# Design review of a nanobody against a Mycobacteriales EthD domain-containing protein

## The starting design

The starting design was a 114-residue nanobody set against a helical stretch and an adjoining loop of an EthD domain-containing protein from Mycobacteriales. All structures and changes in binding described here were computed, and none was checked by measurement.

Target sequence: MSAAVLFAWSSPTSQETDAEFNQWYDTVHAPQVKEAIGTEVRLNRYLLSEPNADNAATVPRYLAVYEFSDTDVATAHAALMGAFKGRKFDMSPTIDSKAGSMQWYTPVQ

Starting binder sequence: QVQLVESGGGLVQAEGSLRLSCLVSGDIGSVNVMGWYRQAPGKQREFVARIFSSNPPRYADSVRGRFTISKDNSKKTLYLQMGSLQPEDTAVYYCRLRGYDVYWGQGTQVTVSS

Here is the predicted structure of the unmutated complex.
Amino acid sequence: MSAAVLFAWSSPTSQETDAEFNQWYDTVHAPQVKEAIGTEVRLNRYLLSEPNADNAATVPRYLAVYEFSDTDVATAHAALMGAFKGRKFDMSPTIDSKAGSMQWYTPVQ
Amino acid sequence: QVQLVESGGGLVQAEGSLRLSCLVSGDIGSVNVMGWYRQAPGKQREFVARIFSSNPPRYADSVRGRFTISKDNSKKTLYLQMGSLQPEDTAVYYCRLRGYDVYWGQGTQVTVSS
């Protein structure tokens, strides 16, 4: 079964909160996302690397890629929303709440 | 090395109150979630309450309004104030910390008699 992916963009509130943001992401947030999806989930995280320095962001921007194959996008999305409404996530004050986004993808082939 | 030591359990009559403490030692870092879980005989361990940063405390529905979680950073102690206790609250109560890893205490028995 080919894996689906969740692209989750997030940023700290500033350069000064970057270290605490990443510690929170790796130790608290990512485990809670994986628990909410409820299947085996592989995570890789990336820092946005803009080759053109004129376009570089002033605050670090991160992409988390959550890969899963034992459920589908609709089910995983519903599980994440249910966990959020069920207050299963502990959110750090270091995350910029207005900078995040999520996109869901299935394999093309 | 992180250690969690619970205390304050015991036997209490229904409608009574009890305060649990969890003393934390070792390097837990500045980012951590602390909480209480419980396990009744023959049941799976269940979430009771947790606290993180300045977020509002979170509670299981079965204890909301009766239990209060708090912490004292200067004493490195997590508390659970349990009020209006019922026989259904009888369980071993565990302190839990999620930080660099997940740590559990040894548990403290709470027994509520009718």
């Amino acid at each position: 079964m080919s894996a689906a992916v969740l692209f989750a963009w997030s940023s700290p509130t500033s350069q000064e909160t970057d270290a605490e943001f990443n510690q929170w992401y790796d130790t608290v947030h990512a485990p809670q996302v994986k628990e909410a999806i409820g299947t085996e989930v592989r995570l890789n995280r990336y820092l946005l690397s803009e080759p053109n320095a004129d376009n570089a962001a002033t605050v670090p921007r991160y992409l988390a890629v959550y890969e899963f194959s034992d459920t589908d996008v609709a089910t995983a999305h519903a599980a994440l929303m249910g966990a959020f409404k069920g207050r299963k996530f502990d959110m750090s004050p270091t995350i910029d709440s207005k900078a995040g986004s999520m996109q869901w993808y299935t394999p093309v082939q | 090395q992180v250690q969690l030591v619970e205390s304050g359990g015991g036997l209490v009559q229904a409608e009574g109150s009890l305060r649990l403490s969890c003393l934390v030692s070792g390097d837990i870092g500045s980012v951590n979630v602390m909480g209480w879980y419980r396990q009744a005989p023959g049941k799976q361990r269940e979430f009771v309450a947790r606290i993180f940063s300045s977020n509002p405390p979170r509670y299981a529905d079965s204890v909301r309004g009766r239990f209060t979680i708090s912490k004292d950073n200067s004493k490195k102690t997590l508390y659970l104030q349990m009020g209006s206790l019922q026989p259904e609250d009888t369980a071993v109560y565990y302190c839990r910390l999620r930080g660099y890893d997940v740590y559990w205490g040894q548990g403290t028995q709470v027994t509520v008699s009718s």

Residues are numbered sequentially along each chain, not by an antibody scheme.

In the binder's CDR1, Val31 lay against target Gln23 and Trp24, and Val33 touched target Val28 and Asp90. CDR2 faced the target loop. Its Arg50 formed a salt bridge with Asp90 and a hydrogen bond to the Arg87 backbone, while its Asn55 bonded to the Met91 backbone. Binder Phe52 sat among target Trp24, Asp90, Met91 and Ser92, and binder Arg58 rested against the target's Arg87. From CDR3, Arg98 paired with target Glu35 and Tyr100 met target Gln23.

Each mutant was built on and compared with the best design so far, called the template.

## V33S and G99R

Together, V33S and G99R were a probable large impairment. In the template, binder Val33 touched target Val28 and Asp90, and binder Gly99 only grazed Thr27. The mutant could not be placed reliably on the target. Lost nonpolar contact at 33 or added bulk and charge at 99 could have been responsible, but the two were not separated.

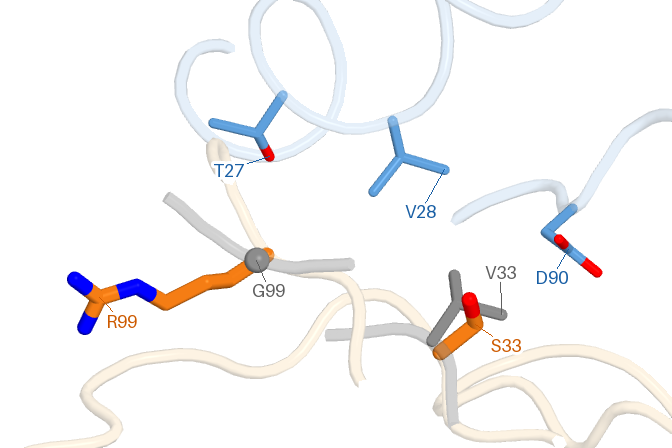
V33S and G99R laid onto the template's pose, with old side chains in gray, new ones in orange, and target Thr27, Val28 and Asp90 in blue. In every panel, a dashed line is a polar contact in that particular model; the discussion ignores those that don't recur across predictions.

## F52M

Compared with the template, F52M produced far looser predicted binding. The binder's Phe52 ring had spanned the target helix at Trp24 and the loop from Asp90 to Ser92. Methionine is also hydrophobic but is more flexible, and it may have supported this junction less well in this template. No dependable pose was available to check that idea.

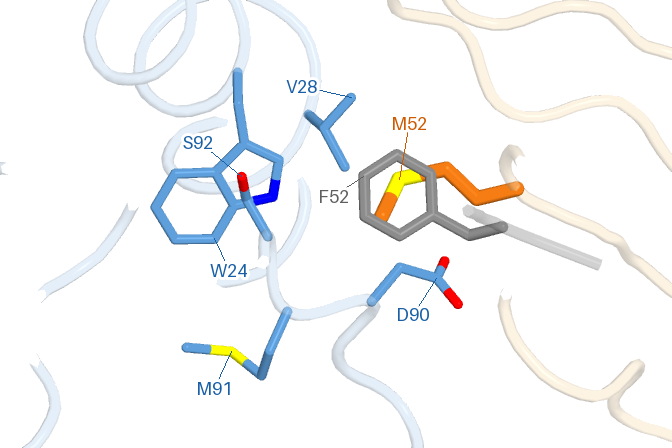
F52M with target Trp24, Val28, Asp90, Met91 and Ser92.

## G99P

With G99P, the binder's predicted affinity fell sharply. Binder Gly99 had made little contact with target Thr27, and the mutant's placement was uncertain. Proline restricts the backbone and removes its amide hydrogen, so a change in the shape of CDR3 was a plausible cause.

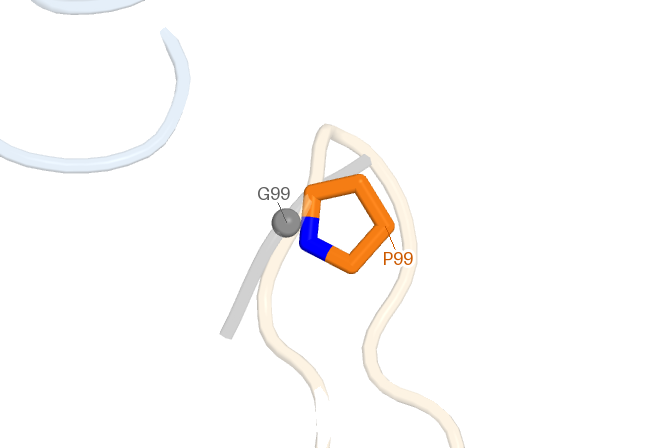
G99P, with no target residue near enough to be drawn.

## S30I and V33I

Carrying S30I and V33I, the binder was predicted to underperform the template by a wide margin. Binder Ser30 had brushed target Gln23, while Val33 sat against target Val28 and Asp90. The mutant had no convincing pose. Isoleucine may have crowded either position, and neither substitution could be blamed alone.

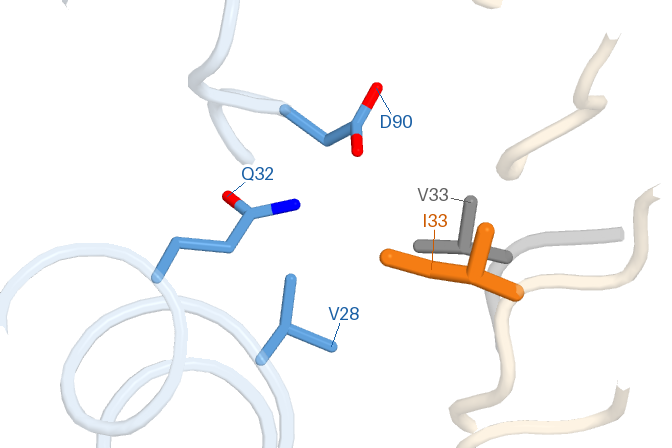
V33I with target Val28, Gln32 and Asp90.

## R58V

R58V was a probable improvement against the target. Binder Arg58 had pressed against target Arg87, bringing like charges together, whereas the short, neutral valine hardly reached it. The gain likely came from withdrawing both charge and bulk from that spot. This mutant replaced the starting design as the template.

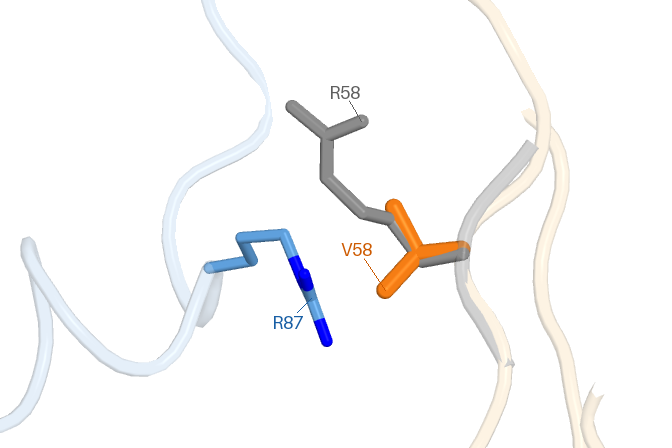
R58V with target Arg87.

## V31Q and R98N

V31Q and R98N together gave looser modelled binding than the template. Binder Gln31 kept the valine's contacts with target Gln23 and Trp24 and also reached Glu20, forming a hydrogen bond. Binder Asn98 gave up the arginine's salt bridge to target Glu35 and only skimmed Thr27. Elsewhere, binder Phe52 lost contact with target Met91. The new hydrogen bond apparently did not cover the costs, though each substitution's share remained unknown.

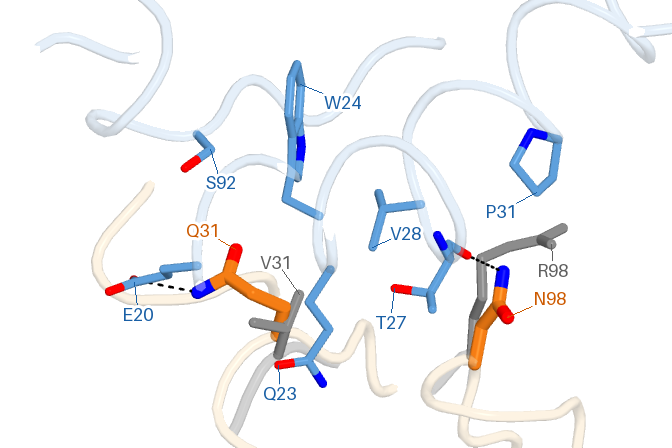
V31Q and R98N with target Glu20, Gln23, Trp24, Thr27, Val28, Pro31 and Ser92.

## R98K

With R98K, the expected affinity for the target dropped. Lysine kept the positive charge, but it bonded to the backbone of target Thr27 instead of pairing with Glu35. Binder Tyr100 gained contact with target Gln23. Charge alone thus seemed insufficient to reproduce the interaction made by arginine's longer, forked side chain.

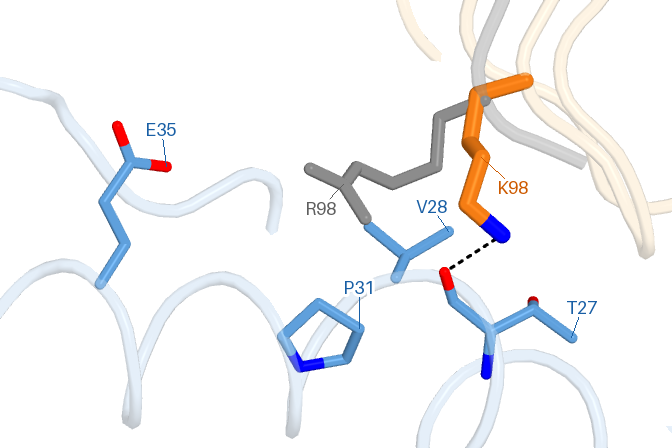
R98K with target Thr27, Val28, Pro31 and Glu35.

## R96D

When R96D was assessed, the binder fell far short of the template in predicted binding. In that template, binder Arg96 formed a salt bridge with target Glu35. Aspartate is shorter and negatively charged, so it presumably removed the attraction and may have repelled the glutamate. The mutant could not be positioned with confidence.

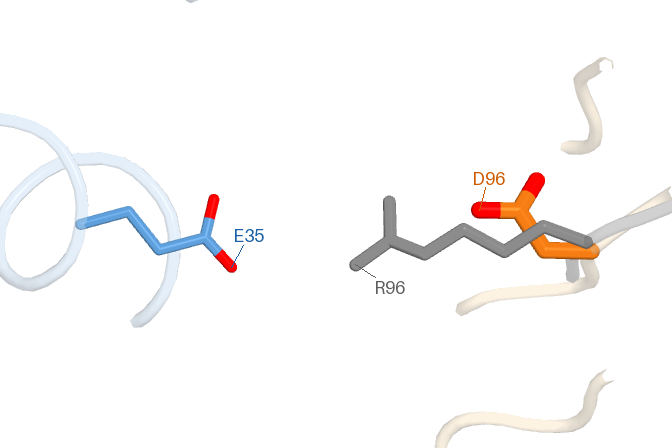
R96D laid onto the template's pose, with target Glu35.

## F52I

F52I amounted to a probable severe impairment. Binder Phe52 had contacted target Trp24, Asp90, Met91 and Ser92, and no reliable pose emerged with isoleucine. Branching close to the backbone and a shorter reach may have suited this site poorly. As with the earlier methionine, hydrophobicity alone did not appear to be enough.

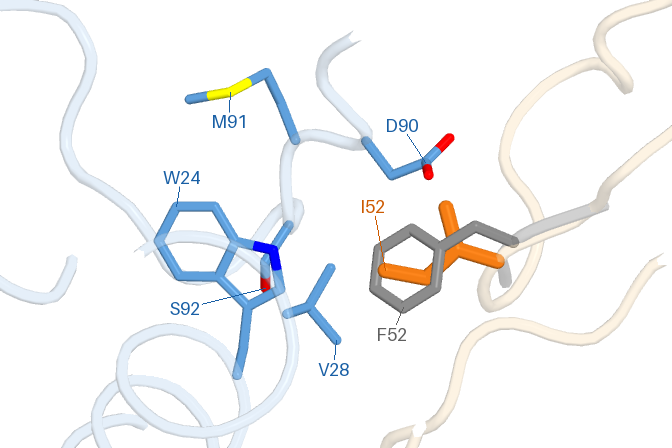
F52I with target Trp24, Val28, Asp90, Met91 and Ser92.

## V58W

Relative to the template, V58W produced much looser computed binding. Binder Trp58 lay against target Arg87, which valine had scarcely touched, and binder Arg98 gained contact with target Val28. These added contacts did not explain the loss. Still, both large residues tried at 58 fared worse than valine, which suggested that bulk was unwelcome even without a charge.

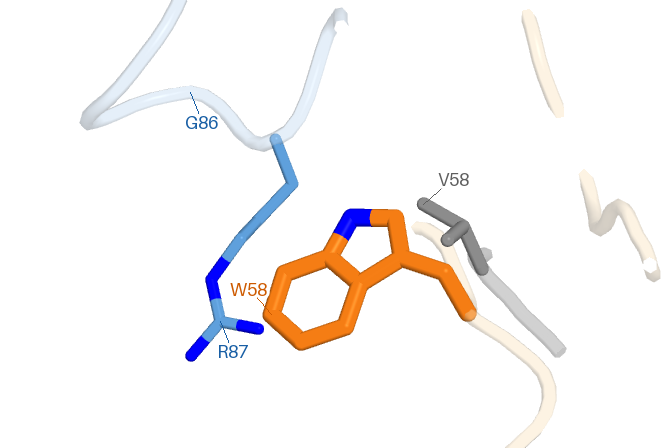
V58W with target Gly86 and Arg87.

## V31T and Y59I

With V31T and Y59I, predicted affinity stayed about where it was. Threonine has nearly the shape of valine, and binder Thr31 kept the contacts with target Gln23 and Trp24 while adding Thr27. Binder position 59 had no consistent target contact before or after. The pair seemed tolerated but was not carried forward.

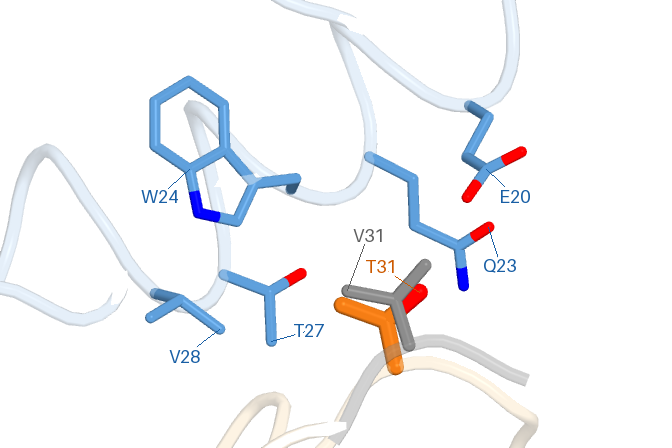
V31T with target Glu20, Gln23, Trp24, Thr27 and Val28.

## N55Y

The N55Y mutant was predicted to perform far below the template. Binder Asn55 had formed a hydrogen bond to the backbone of target Met91, and the mutant's pose was unresolved. Tyrosine carries its polar group much farther out, so it probably could not reproduce that bond and may have crowded the target loop.

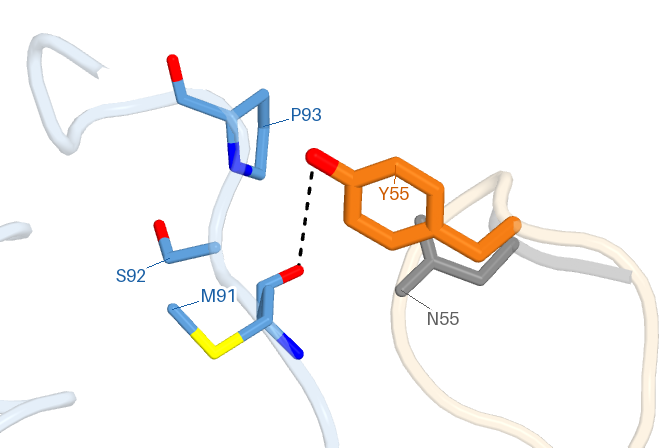
N55Y with target Met91, Ser92 and Pro93.

## G99Y

G99Y came out as a probable improvement. Binder Tyr99 rested on target Thr27, which glycine had hardly touched. Other binder residues also gained contacts: Ser30 formed a hydrogen bond to target Gln23, the Val31 backbone bonded to target Thr27, and Arg98 met target Val28. The ring may have helped seat both CDR1 and CDR3 against the helix. This mutant, which retained R58V, became the template.

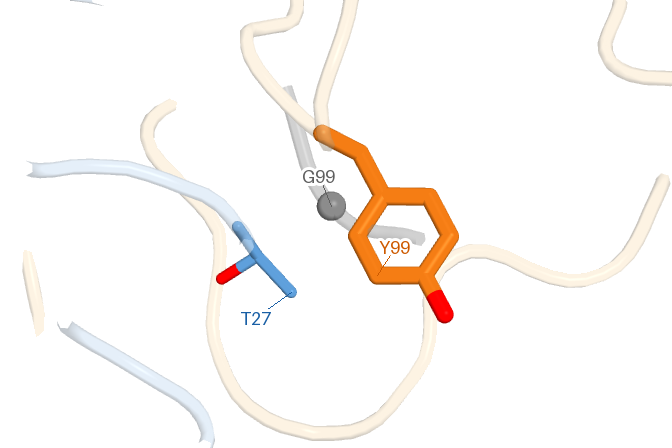
G99Y with target Thr27.

## F52M and S53G

F52M and S53G together produced tighter predicted binding than the template. Binder Met52 kept the phenylalanine's contacts with target Trp24, Asp90, Met91 and Ser92 and added Val28. Binder Ser53 had lightly touched target Glu20 and Pro93, while Gly53 made no lasting contact.

F52M alone had fared very poorly in the starting design. A neighboring glycine may have let CDR2 adjust around the methionine, but the template had also acquired R58V and G99Y, so the reversal could not be credited to S53G alone. Both substitutions entered the template.

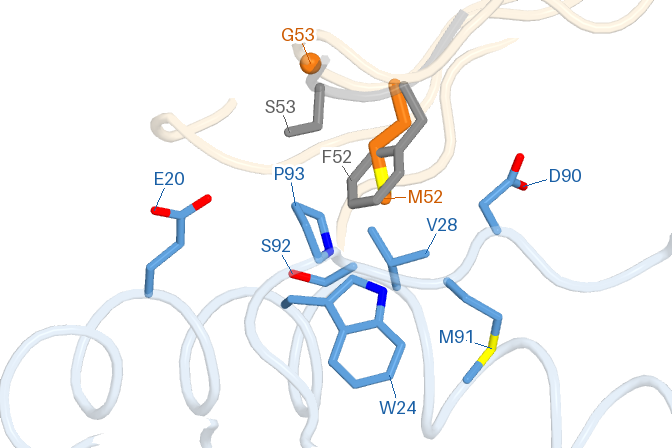
F52M and S53G with target Glu20, Trp24, Val28, Asp90, Met91, Ser92 and Pro93.

## R98T

With R98T, the modelled affinity was essentially unchanged. Binder Thr98 kept contact with target Pro31 but lost Val28 and the salt bridge to Glu35. Binder Arg50 gained contact with target Lys88, while binder Ser30 lost its bond to Gln23 and Met52 no longer touched target Ser92. The contacts did not readily explain the even result, although binder Arg96 may have sufficed as a partner for Glu35. The template kept Arg98.

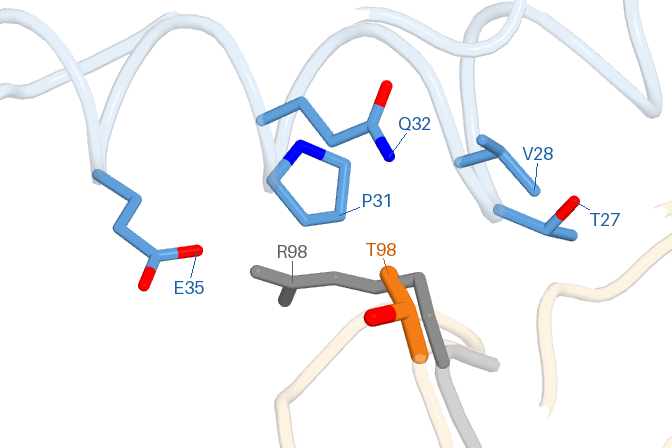
R98T with target Thr27, Val28, Pro31, Gln32 and Glu35.

## Y99L

Assessed with Y99L, the binder was predicted to trail the template badly. Leucine made only glancing contact with target Thr27, where the tyrosine ring had lain. The hydrogen bonds from binder Ser30 to target Gln23 and from the binder's Val31 backbone to Thr27 disappeared, as did the salt bridge between binder Arg96 and target Glu35. Those same hydrogen bonds had arrived with tyrosine, supporting the inference that it helped organize the surrounding interface. Tyr99 was retained.

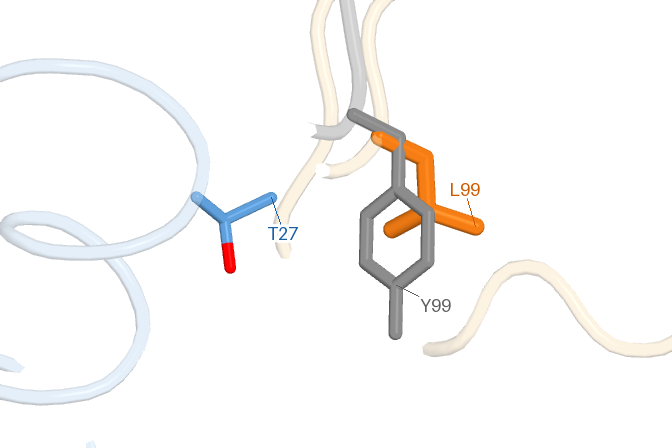
Y99L with target Thr27.

## The final design

The best design combined F52M, S53G, R58V and G99Y. It was predicted to bind far better than the starting design, and its interface was modelled with confidence.

Final binder sequence: QVQLVESGGGLVQAEGSLRLSCLVSGDIGSVNVMGWYRQAPGKQREFVARIMGSNPPVYADSVRGRFTISKDNSKKTLYLQMGSLQPEDTAVYYCRLRYYDVYWGQGTQVTVSS

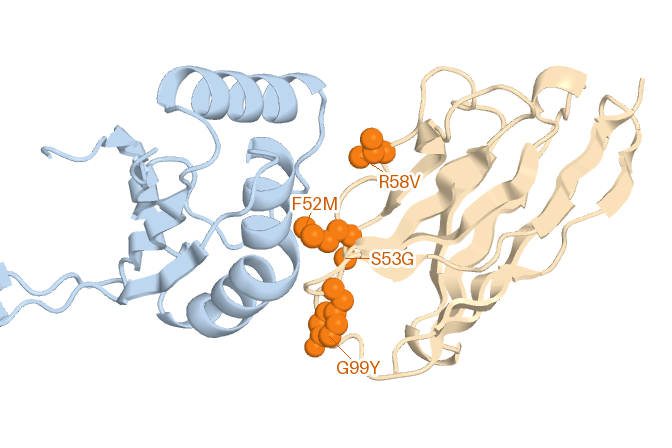
The whole final complex, with the target in pale blue, the binder in pale orange, and side chains that differ from the start as orange spheres.

## What this target wants from a binder

Along the target helix, the predictions favored a binder gathered around Thr27. Tyrosine was the best residue tried at binder position 99, and in the final design the backbones of binder Val31 and Tyr100 both bonded to that threonine. Binder Ser30 bonded to target Gln23, while valine or threonine at 31 covered Gln23 and Trp24. Target Glu35 was met by binder Arg96 and Arg98, although the salt bridge from 98 appeared dispensable in the final template.

Toward the target loop, the favored design kept binder Val33 against Val28 and Asp90, binder Arg50 paired with Asp90, and the short amide of binder Asn55 at the Met91 backbone. Binder position 52 needed a hydrophobic side chain reaching from target Trp24 to the loop, with methionine favored only in the later background that included Gly53. Beside target Arg87, a small neutral residue at 58 did best.

The predictions argued against arginine or tryptophan at binder position 58, isoleucine at 52, tyrosine at 55, aspartate at 96, lysine at 98, and proline or leucine at 99. They also suggested caution at Val33, though it was only ever changed alongside another residue.